The starting design is a 92-residue minibinder with four helices, set against a DUF6455 domain-containing protein from Phyllobacteriaceae.

Target: MGYFKLLDRISNRADLMERMMRKLGVREAVTQMPDAPSVMRNATIRCVSCSHSKECASWLDAATAPAHAPGYCRNRELFEFVADA

Starting binder: QDARLRAIHRRIFGGARSPATYRSFAAAVELLARDPSLLSEDVEPAYRPSEESIRQQEEAARRILAGRDPAKLERFLRFLERGREARRRLLQ

The two are predicted to dock like this:
């Protein structure tokens, strides 16, 4: 993958991740994790490598105040944990 | 360096930005650029926090969830163990 195409993908997937965290109400809670910068970096990379981006975008458009990320979301466990913290 | 990469870093990390968090993020992006097989969803990110950081996350999870939701605790601990495994493979 070319470098600029990689940056385009990172930018797009970071936007999806931000939308997911805000939809779940966990954006601020993730910043309270031990070593939050590393947590955010790895969460971003999971979204960059995700094969469900179109399904994710559609789900985000439709969901209203969801309690859980979709089952395919590779950050699901992280988001469920920080929702209780 | 790359103005676009810095803009992405600023958006993701916000107030947690520092030269160190930028260098770590840039190094991860460089590895992904060199080895696109790391972008497979079968591959857990190899850019895990230190072993101490993982232990701190485990301690927090046990404190919060053990008396409240043991099933969720087990799922989160399994998630952290996937990260440990990925980190070990990176360091080989």
């Amino acid at each position: 993958m070319g470098y600029f195409k990689l940056l385009d993908r990172i930018s797009n997937r970071a936007d999806l991740m931000e939308r997911m965290m805000r939809k779940l109400g966990v954006r601020e809670a993730v910043t309270q994790m031990p070593d939050a910068p590393s947590v955010m970096r790895n969460a971003t990379i999971r979204c960059v490598s995700c094969s469900h981006s179109k399904e994710c975008a559609s789900w985000l458009d439709a969901a209203t105040a969801p309690a859980h990320a979709p089952g395919y979301c590779r950050n699901r466990e992280l988001f469920e944990f920080v929702a209780d913290a | 360096q790359d103005a676009r990469l810095r803009a992405i870093h600023r958006r993701i990390f916000g107030g947690a930005r520092s030269p160190a968090t930028y260098r770590s993020f840039a190094a991860a992006v460089e590895l992904l650029a060199r080895d696109p097989s790391l972008l497979s969803e079968d591959v857990e990110p190899a850019y895990r926090p230190s072993e101490e950081s993982i232990r701190q996350q485990e301690e927090a999870a046990r404190r919060i969830l053990a008396g409240r939701d043991p099933a969720k605790l087990e799922r989160f601990l399994r998630f952290l163990e996937r990260g440990r495994e990925a980190r070990r493979r990176l360091l080989q």

Every structure and outcome here is computed rather than measured, so each statement about binding is a prediction.

The binder's first two helices cover a largely hydrophobic surface that includes target L7, I10, P37, M40 and I45. A long loop then crosses target R41, R46 and R74. Helices 3 and 4 gather around target F81, while binder arginines and a lysine pair with target E77, E80 and D84. Each step alters the best design so far, and only changes that improve on it are carried forward.

Q: Binder L32, in helix 2, touches target I45, and loop residue E41 hydrogen-bonds to target S51. What do L32I and E41F do?

A: The modelled interaction gets weaker. The isoleucine meets target L6 instead, and the phenylalanine lies against target R74, which loses its hydrogen bond to the backbone of binder V43. Lost polar contacts may be the cost, though neither change is tested alone.

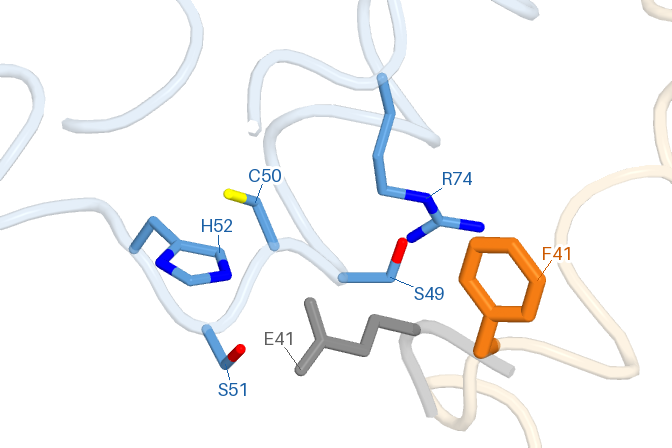
E41F near target S51 and R74, with the old side chain gray, the new one orange and target residues blue. Dashes in these pictures mark polar contacts in a single prediction; the text goes by what most predictions agree on, which may be fewer bonds.

Q: Binder E44 pairs with target R46 and R74, and A60 grazes target F81. In helix 4, K72 pairs with target D84, and F79 rests on target R46, E77 and L78. How do E44Q, A60L, K72R and F79Q fare?

A: The calculation disfavors them. Binder Q44 touches target I45 and S49, L60 meets target D35, R72 bonds to the backbone of target Q32, and Q79 makes little contact. Giving up salt bridges and aromatic packing together probably outweighs the new contacts.

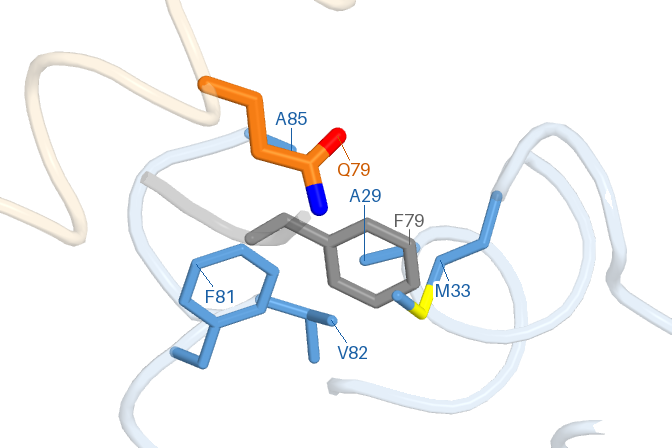
F79Q near target F81, V82 and A85, with the old binder laid onto the new pose.

Q: Binder R68, in the last loop, and nearby K72 both form salt bridges with target D84. What follows from R68H and K72N?

A: The pair is expected to reduce affinity. The histidine finds no lasting partner, while the asparagine hydrogen-bonds to target D84. That acid sits close to the binder's own D69, so removing both positive charges may leave their repulsion uncompensated.

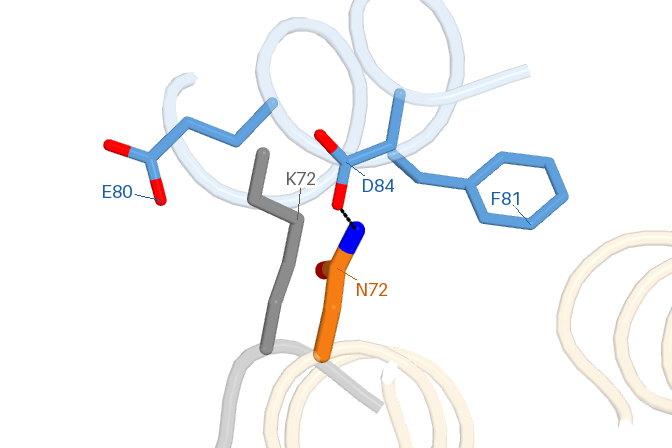
K72N beside target E80, F81 and D84.

Q: Binder I12, in helix 1, sits against target A14, M40 and T44, and A16 skims target P37. Binder E44 pairs with target R46 and R74, and L65 touches target F81 and D84. What about I12E, A16S, E44D and L65I?

A: The modelled interaction gets much weaker. No reliable placement of the binder emerges, so there are no new contacts to read. A carboxylate in the hydrophobic site of binder position 12 is a plausible culprit, but the other changes could contribute.

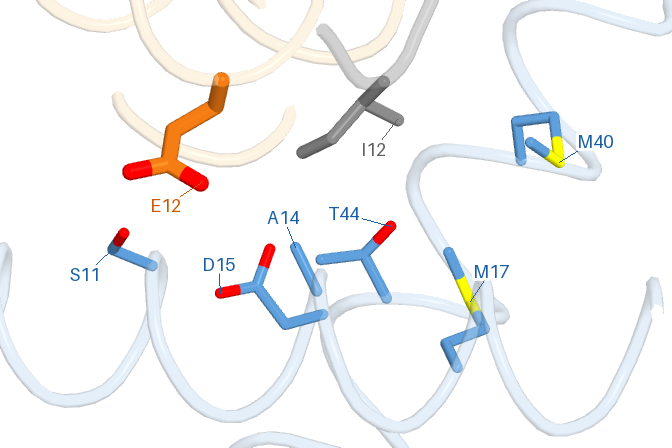
I12E near target A14, M40 and T44, with the variant laid onto the earlier design's pose.

Q: Binder A16, in the loop after helix 1, only just reaches target P37. What does A16L do on its own?

A: It is expected to enhance affinity, and it is kept. The leucine nestles among target T31, A36, P37 and M40, apparently covering a nonpolar patch that alanine is too short to fill.

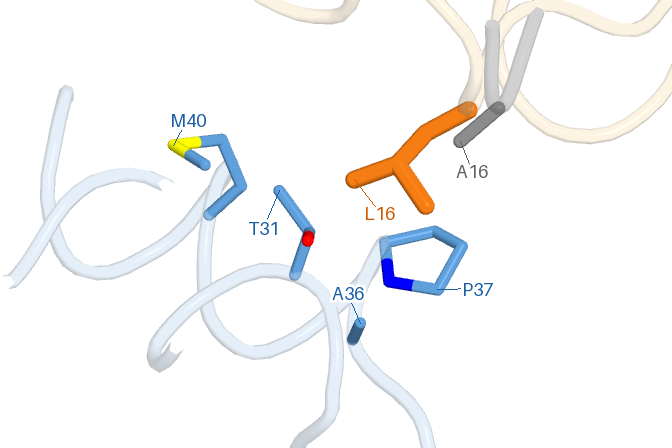
A16L with target T31, A36, P37 and M40.

Q: Binder R48, in the long loop, brushes target S38 and R41, while A60, in helix 3, hardly reaches target F81. How do R48M and A60Y compare?

A: The calculation favors the pair, and both join the best design so far. The tyrosine lies against target M33, P34 and F81, while the methionine stays at the fringe of target R41. The ring's packing is a likely reason, although removing a positive charge near a target arginine could also help.

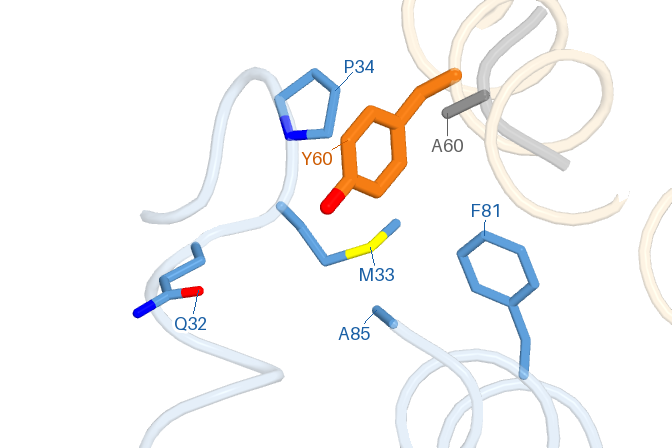
A60Y with target M33, P34 and F81.

Q: Binder R11, in helix 1, hydrogen-bonds to target S11 and forms a salt bridge with target D15. Where does R11N lead?

A: Predicted affinity is about the same, so the arginine stays. The asparagine gives up those bonds and merely grazes target R27. Polar pairs compete with water, which may explain why these add so little.

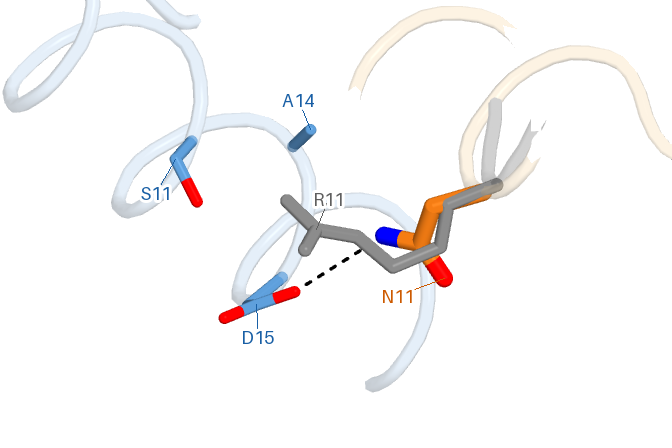
R11N near target S11, A14 and D15.

Q: Binder I8, in helix 1, touches target L7 and S11, and T21, in helix 2, touches target P37. What comes of I8R and T21A?

A: This step is disfavored by the calculation. The new arginine still touches target L7 and pairs with target D8, but binder R4 loses its own bridge to that acid, and A21 has no stable contact. The binder seems to trade one salt bridge for another while shedding packing.

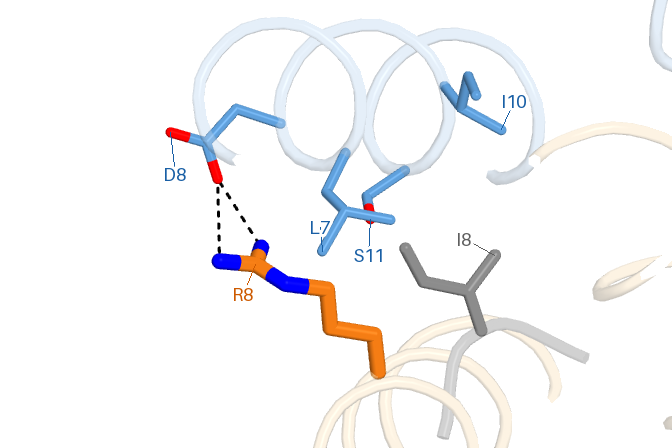
I8R beside target L7, D8 and S11.

Q: Binder R11 bonds to target S11 and D15, while loop residue S40 lies at the edge of target S49 and R74. What happens with R11F and S40L?

A: They are expected to reduce affinity sharply. The binder shifts, bringing the phenylalanine onto target R41 and the leucine onto target I45, and helix 1 loses contacts with target L7 and D8. Since asparagine is tolerated at binder position 11, the added hydrophobic groups are likelier causes than the missing arginine.

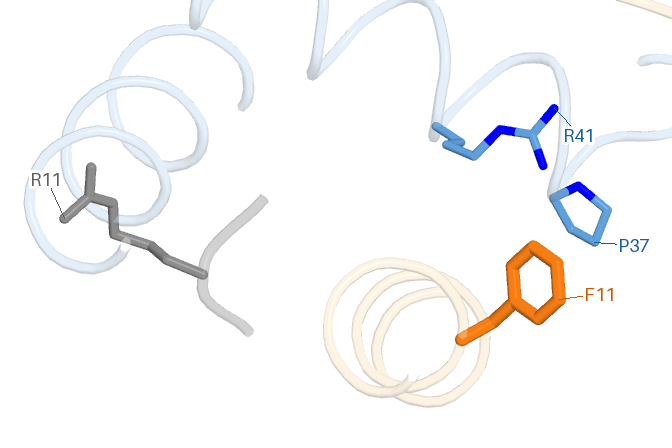
R11F near target P37 and R41, with the old binder laid onto the new pose.

Q: Binder M48 makes only glancing contact with target R41. What is the effect of M48I?

A: The modelled interaction is essentially unchanged, and methionine remains. Isoleucine also just brushes target R41, so side-chain shape probably matters little here.

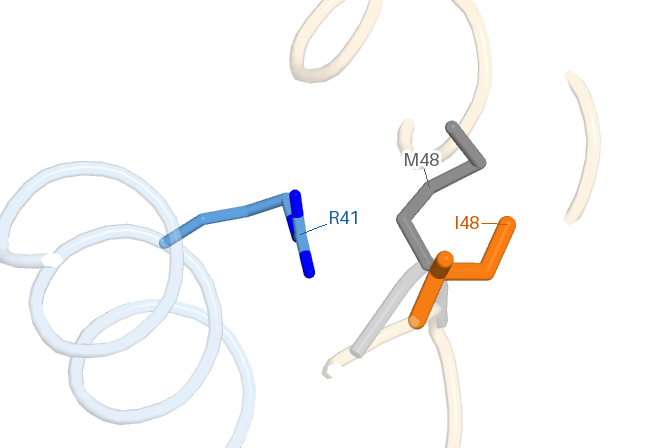
M48I beside target R41.

Q: In the binder's loops, L16 covers target T31, A36, P37 and M40, and L39 touches target V48. How do L16I and L39R turn out?

A: The modelled interaction weakens. The isoleucine keeps the same partners, but the arginine moves to target M1, and binder E41 loses its hold on target C50 and S51. This suggests a disturbed long loop, though a poorer fit of isoleucine cannot be excluded.

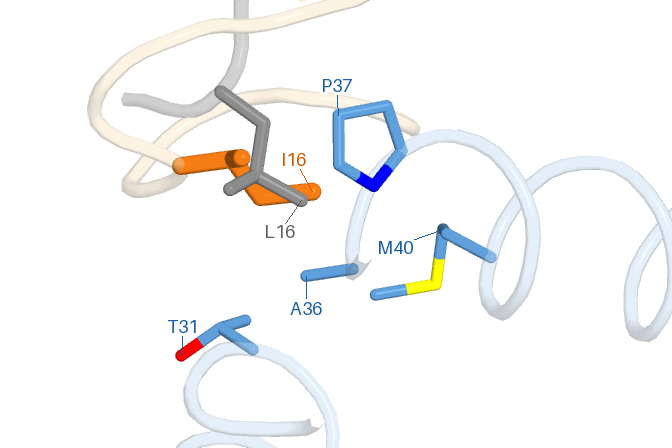
L16I with target T31, A36, P37 and M40.

Q: Binder D2 hydrogen-bonds to target Y3, I12 touches target A14 and M40, L16 covers the patch around target P37, and A28 skims target R41 and I45. What do D2Y, I12V, L16F and A28L bring?

A: The calculation disfavors the set. Binder L28 settles on target R41 and I45, but Y2 has no lasting partner. Binder V12 touches target T44, and F16 keeps most of its patch, yet both lose target M40, as does binder F13. Uncovering that methionine may be the main cost.

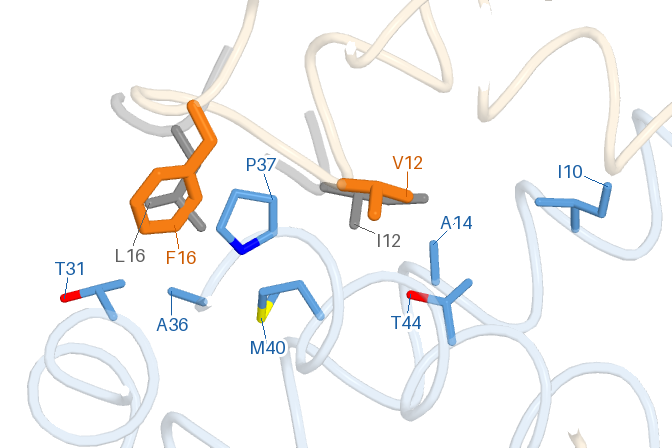
L16F and I12V near target A14, P37, M40 and T44.

Q: Binder F13, in helix 1, rests on target P37, M40 and R41. Loop residue Y47 touches target I45 and bonds through its backbone to target R41. What about F13Y and Y47I?

A: The calculation shows no clear preference, and neither is kept. The new tyrosine retains only target P37, and the isoleucine scarcely reaches target N42. The thinner contacts do not explain the level result.

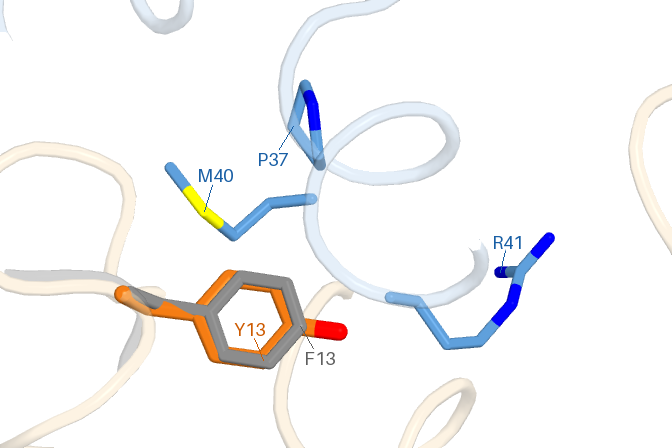
F13Y with target P37, M40 and R41.

Q: In the long loop, binder P36 grazes target M1, and P49 grazes target R41 and N42. Binder I64 touches target F81 and A85, and K72 pairs with target D84. How do P36F, P49Y, I64K and K72N fare?

A: The modelled interaction gets stronger, and all four are carried forward. Binder F36 lies on target M1, Y49 spreads over target S38, V39 and N42, and K64 keeps target A85. Binder N72 hydrogen-bonds to target D84 and the backbone of target E80. Broader loop packing may help, but no change is isolated. K72N may be acceptable this time because binder R68 still pairs with target D84.

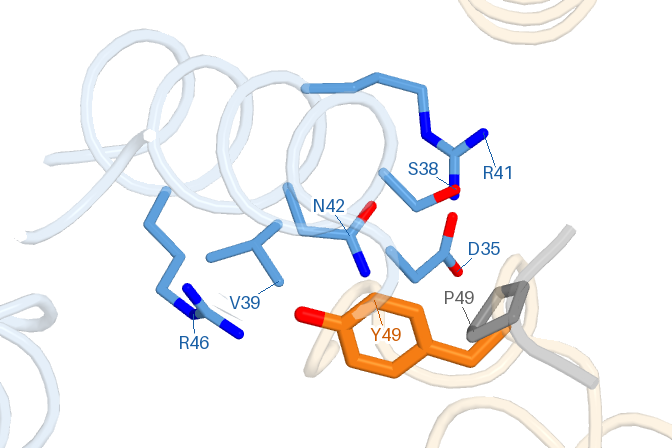
P49Y near target S38, V39 and N42.

Q: Binder M48 now touches target R41 and I45, while Y49 covers target S38, V39 and N42. What follows from M48W and Y49G?

A: Predicted affinity hardly moves, so the best design so far stands. The tryptophan touches target I45, and the glycine makes almost no contact. Either the tyrosine contributes little, or the tryptophan and adjustments elsewhere offset its loss.

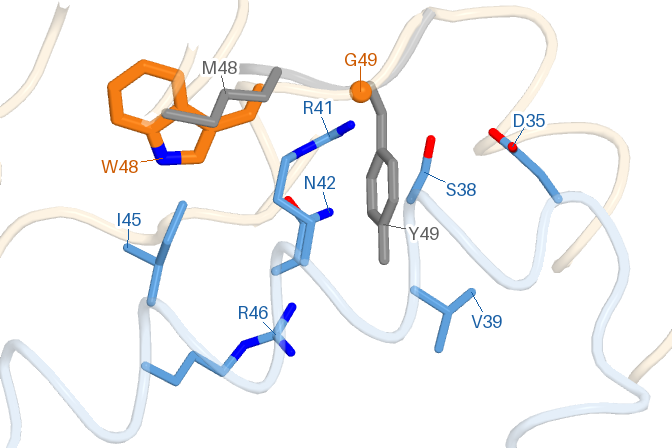
Y49G and M48W near target S38, R41, N42 and I45.

Q: Binder I8 sits on target L7 and S11, and Y49 on target S38, V39 and N42. What do I8V and Y49L do?

A: The modelled interaction stays about as strong, and neither is adopted. The valine meets target I10, and the leucine keeps target S38. Both positions appear to tolerate smaller nonpolar side chains.

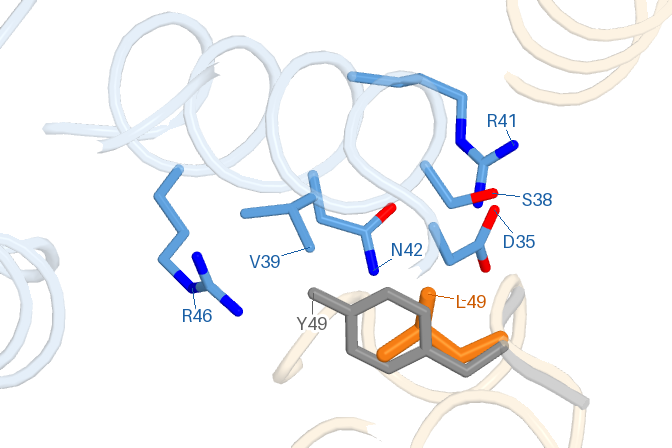
Y49L near target S38, V39 and N42.

The best design overall carries A16L, P36F, R48M, P49Y, A60Y, I64K and K72N, and the calculation strongly favors it over the start.

Final binder: QDARLRAIHRRIFGGLRSPATYRSFAAAVELLARDFSLLSEDVEPAYMYSEESIRQQEEYARRKLAGRDPANLERFLRFLERGREARRRLLQ

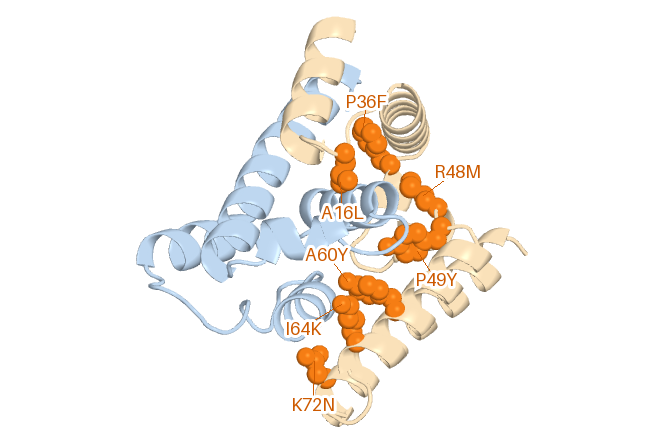
The whole final complex, with the target pale blue, the binder pale orange and side chains that differ from the start as orange spheres.

Against this target, the predictions favor covering two hydrophobic patches. Around target P37 and M40, they favor leucine at binder position 16, the only gain traced to a single change, beside nonpolar I12 and an aromatic residue at 13. Around target M33 and F81, the favored design places Y60 alongside binder L65 and F76, with F79 nearby.

The predictions also favor keeping polar partners: binder E41 for target S51, binder E44 for target R46 and R74, and a positive charge such as binder R68 for target D84. Binder positions 48 and 49 are permissive, and 11 accepts asparagine. Judging from combined changes, they disfavor charges at nonpolar binder positions 8, 12 and 39, large hydrophobic groups at 11 and 40 together, and removing both positive charges at 68 and 72.